Substitutions in a nanobody designed against a dirigent protein

The target is a dirigent protein from Mesangiospermae, possibly a single domain of it: MTPSISATHFLFLLLILSSSIAYSQQDEAFFVKKSMDKKLLGLETEQLSHLRLYWHDVLSGENPTSIEIVPPISDKFISGFGYIRMIDNALTEEQDRSSKLLGRAQGLYASASQDKVALLMAMNFVFTSGKYNGSSISLYGRNPWLENVRELSVIGGSGLFRFARGYATLHTVEIDIAKGNAVVEYNIYIFHYADSIALF

The starting nanobody, numbered sequentially rather than by an antibody scheme, is: EVKLVESGGGLVQPGGSLRLSCAASGSKYQMAFMGWYRQTPGKQRDLVADIMSDGTAHYGDSVKGRFTISRDNTKNTVYLQMNSLKPEDTAVYYCYGLTNTFKLYWGQGTQVTVSS

Structure prediction before any mutation:
Amino acid sequence: MTPSISATHFLFLLLILSSSIAYSQQDEAFFVKKSMDKKLLGLETEQLSHLRLYWHDVLSGENPTSIEIVPPISDKFISGFGYIRMIDNALTEEQDRSSKLLGRAQGLYASASQDKVALLMAMNFVFTSGKYNGSSISLYGRNPWLENVRELSVIGGSGLFRFARGYATLHTVEIDIAKGNAVVEYNIYIFHYADSIALF
Amino acid sequence: EVKLVESGGGLVQPGGSLRLSCAASGSKYQMAFMGWYRQTPGKQRDLVADIMSDGTAHYGDSVKGRFTISRDNTKNTVYLQMNSLKPEDTAVYYCYGLTNTFKLYWGQGTQVTVSS
């Protein structure tokens, strides 16, 4: 029998450790393609931008942009808990629907409280004109839509808004019950890299 | 089944007052908005007033300062106090209710006539 700290035991322990290290480095080589230089990607200078735009929720009429996809699951919740609508809402430069189209808000909102009127909002604002054409920002949060001013988070973006973060305030500026329209003013405050994707 | 029942319409002389009521029954969901539209022959329905469940009220320009809307959430009832009535206020007044699940309901309408 070899000593308890023999060369054989030590070599075996070293082999086990070496295998674990090599395995870990192999995993990174397979799916981590390359560490990236933020300077070369234009990710050094953040700016804070303020976007103001108008979100148009059209629930009825000839061309609704907001449709119910899940009715309330049970009538025991006066909040309508579980209710979901899918949306593809116009985003305009001014409150007037005929003003310049900036893009579309695409996503869903759901009644996410058993006892309060509050919507979970999960949307991408996809820009279709101007400098940001083809870029998007992602908004997420709690919307107690009967309150005067509400707040959502900007949790990310795409294109020129890659790595974006921030918040938005929501203020309902128009409700037309007979036509099934609601217009919400968004003031969005975004930290983003001004020169990022433009270099690629 | 949700029903909206209006009451309080009728004939009144110019400068007079009326109080409209509208009770919602059968709704299992909170009425986020309740209020009135009015319609004269040959025209579209126009907003008169509505009120949110938190008491926030909105008025059409032609009635602002003369009409007052209020609601009793425990009775699911909305009230419209109409003062200083003018012949131009003559119309069918339709109660409406919007639930917090965005279902829209209309009453059958009540006639208000302002004439000497």
């Amino acid at each position: 029998m070899t000593p308890s700290i023999s060369a054989t035991h030590f070599l075996f322990l070293l082999l086990i450790l070496s295998s674990s290290i090599a395995y870990s480095q192999q995993d990174e080589a397979f799916f981590v393609k390359k560490s990236m230089d933020k300077k070369l990607l234009g990710l050094e200078t953040e700016q804070l931008s303020h976007l103001r735009l108008y979100w148009h929720d059209v629930l009825s009429g000839e061309n609704p942009t907001s449709i119910e996809i899940v009715p309330p699951i049970s009538d025991k919740f006066i909040s309508g808990f579980g209710y979901i609508r899918m949306i593809d809402n116009a985003l305009t430069e001014e409150q007037d629907r005929s003003s310049k189209l900036l893009g579309r808000a695409q996503g869903l909102y759901a009644s996410a409280s058993q006892d309060k009127v509050a919507l979970l909002m999960a949307m991408n604002f996809v820009f279709t004109s101007g400098k940001y054409n083809g870029s998007s920002i992602s908004l997420y949060g709690r919307n107690p839509w009967l309150e005067n001013v509400r707040e959502l988070s900007v949790i990310g973006g795409s294109g020129l808004f890659r790595f974006a973060r921030g918040y938005a305030t929501l203020h309902t500026v128009e409700i037309d019950i007979a036509k099934g329209n609601a217009v919400v003013e968004y003031n969005i405050y975004i930290f983003h890299y001004a020169d990022s994707i433009a270099l690629f | 089944e949700v029903k909206l029942v209006e009451s309080g319409g009728g004939l009144v002389q110019p400068g007079g007052s009326l109080r409209l009521s509208c009770a919602a029954s059968g709704s299992k969901y909170q009425m986020a908005f309740m209020g009135w539209y009015r319609q004269t022959p040959g025209k579209q329905r126009d907003l008169v007033a509505d009120i949110m469940s938190d008491g926030t009220a909105h008025y059409g320009d032609s009635v602002k300062g003369r009409f007052t809307i209020s609601r009793d959430n425990t009775k699911n009832t909305v009230y419209l106090q109409m003062n200083s009535l003018k012949p131009e206020d003559t119309a069918v007044y339709y109660c409406y209710g919007l639930t917090n699940t965005f279902k829209l309901y209309w009453g059958q309408g009540t006639q208000v006539t302002v004439s000497s």

All structures here are computed, so every effect on binding is a prediction rather than a measurement.

1. What does Y29R/D50Y do to the starting design? The pair is predicted to be neutral, so the start remains the incumbent. In CDR1, Y29 lies against the target's P72, I78 and G80. Arginine keeps P72 and forms a salt bridge with target D75, while binder K28 stops resting against that aspartate. The new charge pair may offset the lost packing. Framework-adjacent position 50, at the start of CDR2, has no stable contact as either residue.

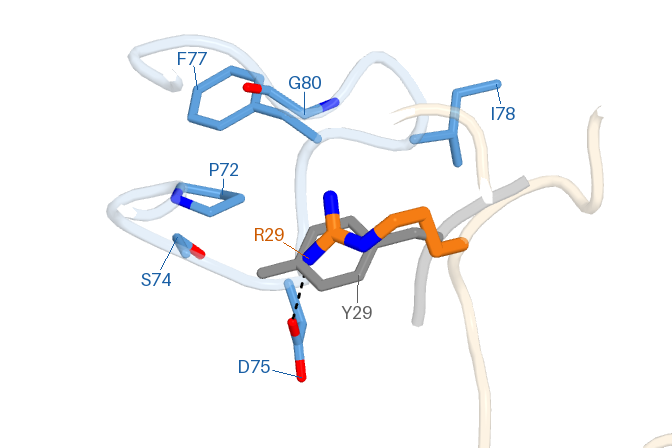
Y29R is shown with the old side chain in gray, the new one in orange and target residues, including P72, D75, I78 and G80, in blue. Dashes in these pictures mark polar contacts in a single prediction; a bond that most other predictions lack is treated as absent in the text.

2. How does L98R/F102L in CDR3 fare? It is predicted to be severely deleterious and is dropped. In the incumbent, L98 touches the target's I177, and F102 sits among target L59, Y83, R85, Y109 and W145. The variant cannot be placed reliably on the target. A charge beside isoleucine could be costly, as could losing a ring from largely aromatic surroundings, and the pair does not separate the two.

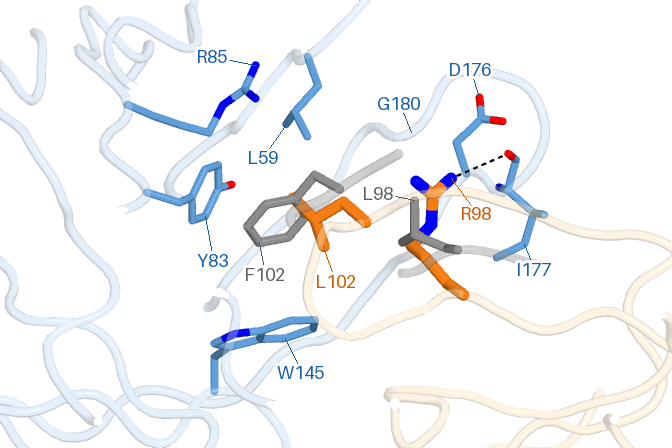
F102L and L98R appear with target L59, Y83, R85, W145 and I177.

3. What follows from F33L/N100D? A large predicted loss follows, and the incumbent stays. F33 in CDR1 lies against the target's W145 and I175, while N100 in CDR3 hydrogen-bonds to the backbone of target I78 and touches S79 and V117. The variant has no dependable binding position. Leucine offers tryptophan less flat surface, and aspartate adds a charge while losing the amide's ability to donate a hydrogen bond. Either might be responsible.

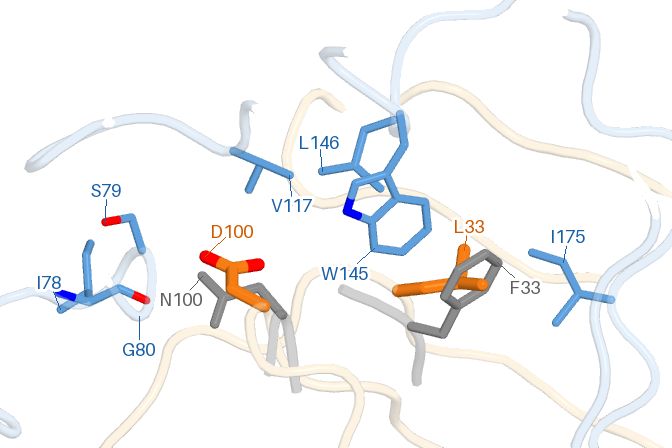
N100D and F33L are drawn near target I78, S79, V117, W145 and I175.

4. What is the effect of Y29W/A32F in CDR1? The combination is predicted to be harmful and is set aside. Y29 normally meets the target's P72, I78 and G80, and the methyl group of A32 rests against target W145 and L146. A bulkier, rigid ring may fit poorly at either site, but the variant's placement is too uncertain to show a clash.

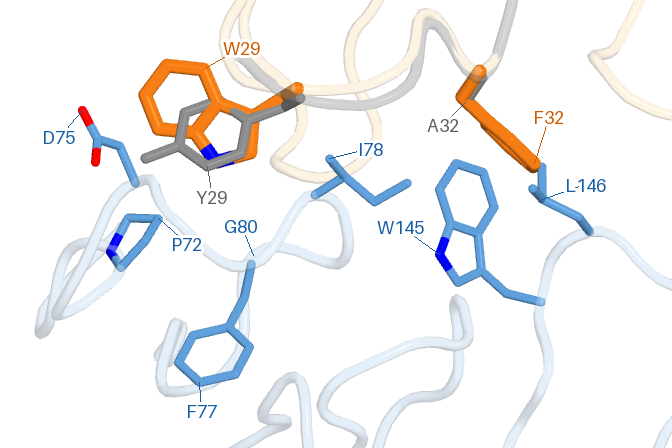
Y29W and A32F, with the variant laid onto the earlier design's pose, are shown beside target P72, I78, G80, W145 and L146.

5. How does D50A/F102N compare with the incumbent? It is predicted to be strongly deleterious, and neither substitution is kept. No convincing complex emerges. D50 has no lasting contact to lose, whereas asparagine at 102 puts a small polar amide where a phenyl ring met the target's Y83, Y109 and W145. That makes F102N the likelier cause, although it is not tested alone.

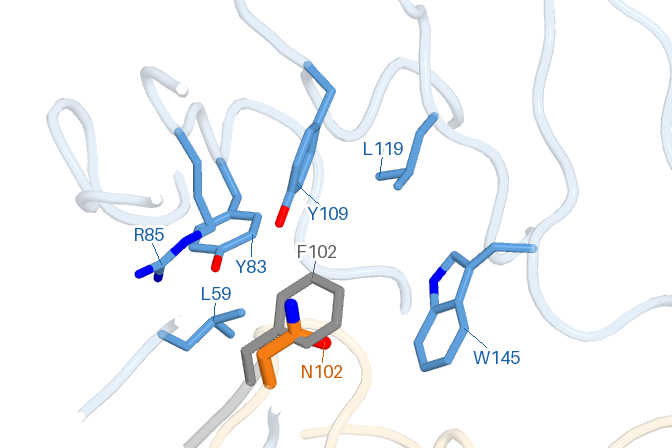
F102N is shown among target L59, Y83, R85, Y109, L119 and W145.

6. What happens with A32F/D50F? The result is a predicted loss, leaving the incumbent in place. As in step 4, the design carries F32 and its position on the target is unresolved. Position 50 accepted a ring in step 1, so suspicion falls on the phenylalanine that replaces alanine beside the target's W145 and L146.

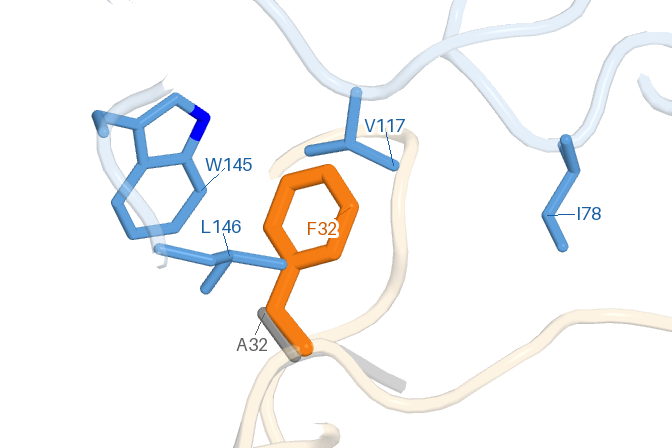
A32F appears alongside target I78, V117, W145 and L146.

7. Where does M52T/H58K in CDR2 leave the design? The pair is predicted to be beneficial and becomes the incumbent. Threonine keeps methionine's contact with the target's L146 using a shorter side chain, and K58 grazes target I175, where histidine had no steady partner. Binder Q30 now leans on target I78 and binder F33 reaches L146, though N100 loses target V117. CDR1 may be settling more closely, but neither substitution can take sole credit.

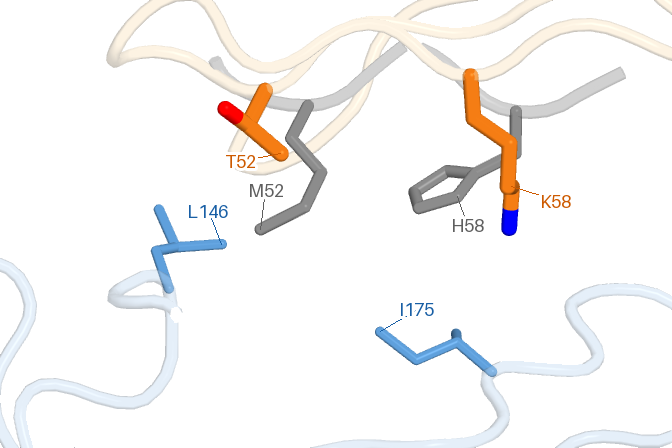
M52T and H58K are drawn with target L146 and I175.

8. What does F102S/L104Y do to this incumbent? It is predicted to be very harmful and is discarded. Serine is too small and polar to cover the surface that F102 meets on the target's L59, Y83, Y109 and W145. Tyrosine also changes the shape of the CDR3 side chain touching target I177. With no trustworthy model of the complex, the blame is uncertain, but steps 2 and 5 also point toward position 102.

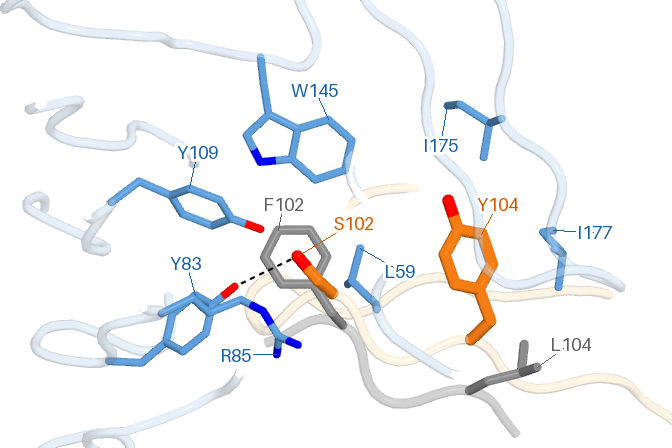
F102S and L104Y appear with target L59, Y83, Y109, W145 and I177.

9. How does CDR3 respond to N100S/T101V? The change is predicted to be harmless, with no advantage, and is not carried forward. Serine preserves asparagine's hydrogen bond to the target's I78 backbone and its contact with S79. Valine, shaped much like threonine, keeps target P72 and the backbone hydrogen bond to Y83, and adds packing with G80 and Y83. These conservative replacements seem to leave the loop's hold intact.

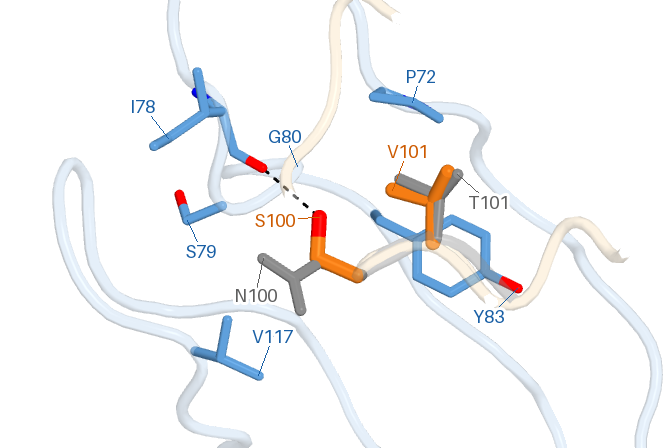
T101V and N100S are shown near target P72, I78, S79, G80 and Y83.

10. What comes of A32E/N100S? It is predicted to be neutral, so the incumbent is unchanged. Alanine's contact with the target's W145 gives way to glutamate's contacts with V117 and L146. S100 hydrogen-bonds to the backbone of target S79 as well as I78, while binder Y29 loses a contact with target D75. Position 32 can evidently hold more than a methyl group, perhaps because glutamate can bend where a ring cannot.

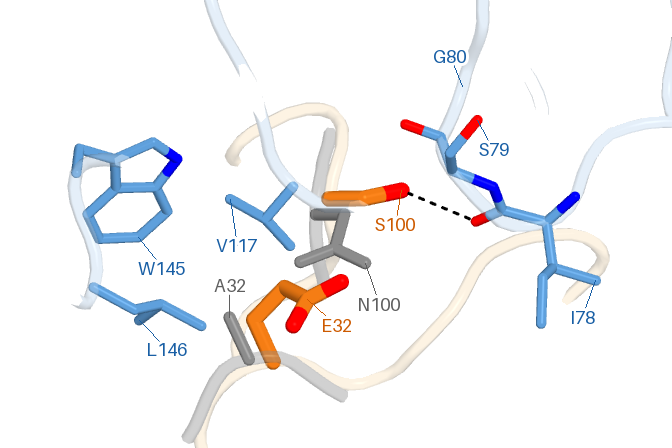
N100S and A32E are drawn beside target I78, S79, V117, W145 and L146.

11. How does the design fare with A32L/F102Y? This is a large predicted loss, and both substitutions are dropped. The model finds no secure fit. Tyrosine retains the ring at 102, but its hydroxyl may lack room or a partner among the target's L59, Y83, Y109 and W145. Branched leucine at 32 could also crowd W145, so the hydroxyl is only one suspect.

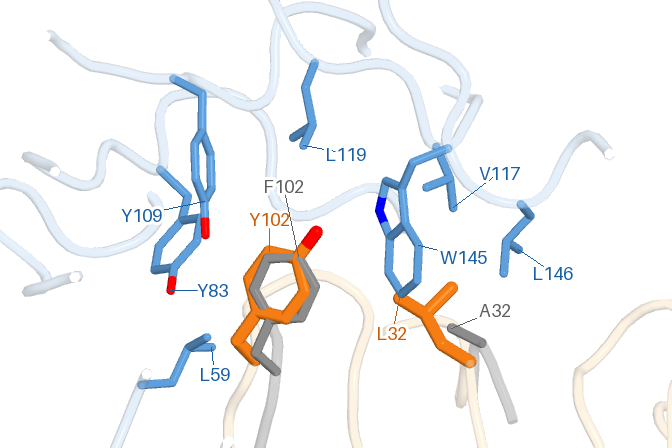
F102Y and A32L appear among target L59, Y83, Y109, W145 and L146.

12. What does K28I/Y29I do in CDR1? It is predicted to be helpful and gives a new incumbent. I28 keeps lysine's contact with the target's D75 and adds K76. I29 retains tyrosine's contacts with target P72, D75 and G80 but gives up I78. Compact, branched side chains may suit this target loop, though the contacts do not reveal which substitution matters more.

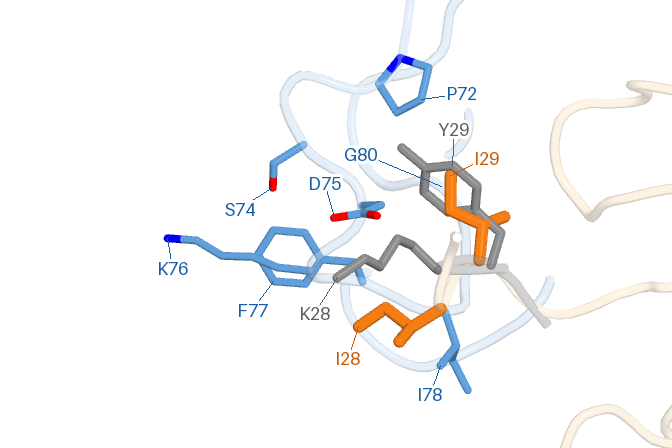
Y29I and K28I are shown with target P72, D75, K76, I78 and G80.

13. What is the outcome of G26F/Q30L? The pair is predicted to be deleterious and is not kept. F26 reaches the target's I78, which glycine did not. L30 touches target I78 and D115 but lacks Q30's backbone hydrogen bond to I78. In CDR3, T99 gains target I78, and N100 gains hydrogen bonds to target S111 and the S79 backbone. Meanwhile binder I28 leaves target D75 and K76, and I29 leaves P72. The binder appears to shift, and its new contacts apparently do not make up for the old ones.

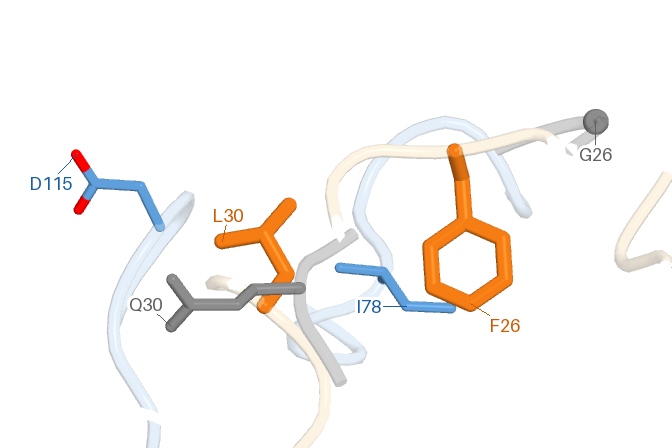
Q30L and G26F are shown near target I78 and D115, with the old binder laid onto the new pose.

14. How does I29R/D54Y compare? Its predicted effect is neutral, and the incumbent holds. R29 trades isoleucine's contacts with the target's P72, D75 and G80 for I78, without the salt bridge of step 1. Binder I28 loses target D75 and K76, and Q30 loses its backbone bond to I78. In CDR2, Y54 lies against target L146, which aspartate only brushed. That added hydrophobic contact may compensate for the loosened CDR1.

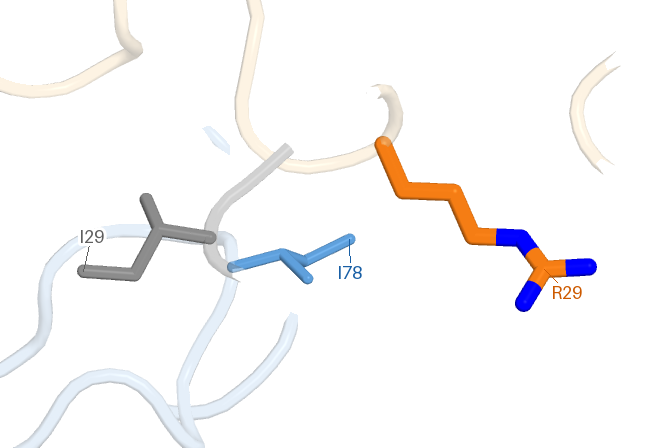
I29R is shown beside target I78, with the old binder laid onto the new pose.

15. What does I29H/Y96W bring? It brings a predicted loss, so the incumbent is retained. Histidine gives up the target's P72, D75 and G80 for a faint touch on I78, and binder I28 again leaves target D75 and K76. W96 in CDR3 meets target I177 just as tyrosine did. CDR1 loosens much as in step 14, but here with no new contact elsewhere, which may explain the difference.

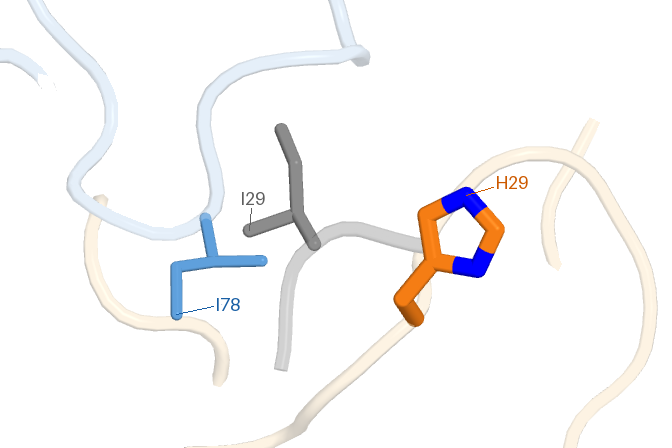
I29H is drawn next to target I78, with the old binder laid onto the new pose.

16. What happens with I28K/T101V? The combination is predicted to be beneficial and becomes the incumbent. The restored K28 touches the target's K76 and makes a backbone hydrogen bond with D75, in place of isoleucine's packing there. V101 has the same partners as threonine in the preceding incumbent: target P72, G80 and Y83, including the backbone bond to Y83. Better backbone pairing or a less polar side chain at 101 could contribute. Neither is isolated, and T101V brought no gain alongside N100S in step 9.

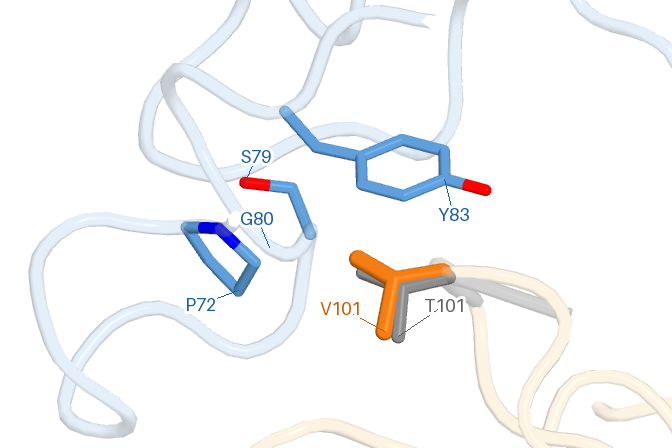
T101V appears with target P72, S79, G80 and Y83.

17. What is the effect of I29Y/Q30L? It is predicted to be harmful, and the incumbent stays. Tyrosine keeps the target's P72, D75 and G80 and adds I78, but loses I29's backbone hydrogen bond with D75. L30 preserves both Q30's packing and its backbone bond with I78. Binder K28 swaps packing with target K76 for D75, and N100 gains a bond to the target's S79 backbone. Weaker pairing at D75 is a possible cause, but Q30L also features in the predicted loss of step 13.

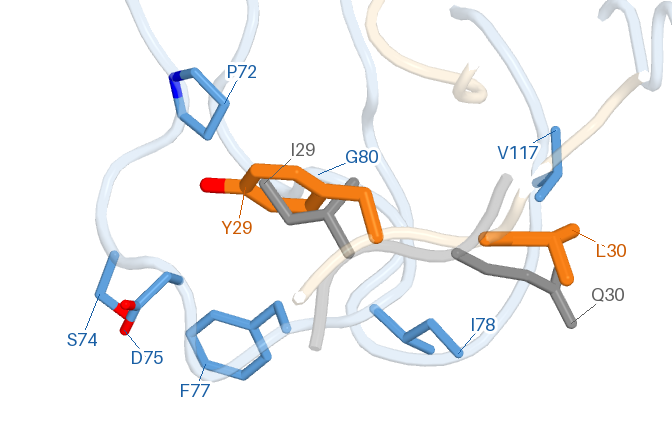
I29Y and Q30L are shown beside target P72, D75, I78 and G80.

The best design overall comes from step 16. It carries Y29I/M52T/H58K/T101V, has a confidently modeled interface, and is predicted to bind far better than the start. Its sequence is: EVKLVESGGGLVQPGGSLRLSCAASGSKIQMAFMGWYRQTPGKQRDLVADITSDGTAKYGDSVKGRFTISRDNTKNTVYLQMNSLKPEDTAVYYCYGLTNVFKLYWGQGTQVTVSS

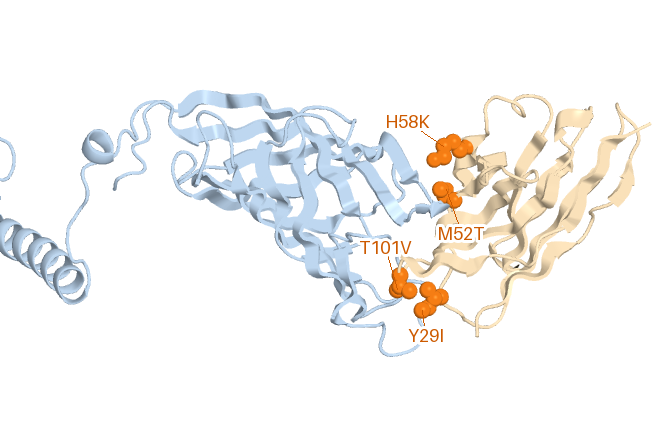
The whole final complex has the target in pale blue, the binder in pale orange and the side chains that differ from the start as orange spheres.

The predictions favor phenylalanine at binder position 102, set among the target's L59, Y83, Y109 and W145. Every replacement there, even tyrosine, accompanies a large predicted loss, although each comes with a second substitution. Nearby, they favor F33 against target W145, L146 and I175, alanine or a flexible side chain at 32, and T52 against L146, introduced together with K58. Binder Y96 and L104 supply hydrophobic cover for target I177, and K103 forms a salt bridge with target E68.

Along the target loop from P72 to G80, the models favor backbone pairing with compact packing. Binder K28 and I29 hydrogen-bond to the D75 backbone, and Q30 to that of I78. Position 100 suits an uncharged hydrogen-bonding side chain, asparagine or serine. Position 101 suits a small branched one, valine or threonine, beside target P72 and Y83.

Apart from replacing F102, the predictions argue for avoiding phenylalanine at 32 and leucine at 30. They also counsel caution with L98R, F33L, N100D and A32L, each seen only in a pair with a large predicted loss.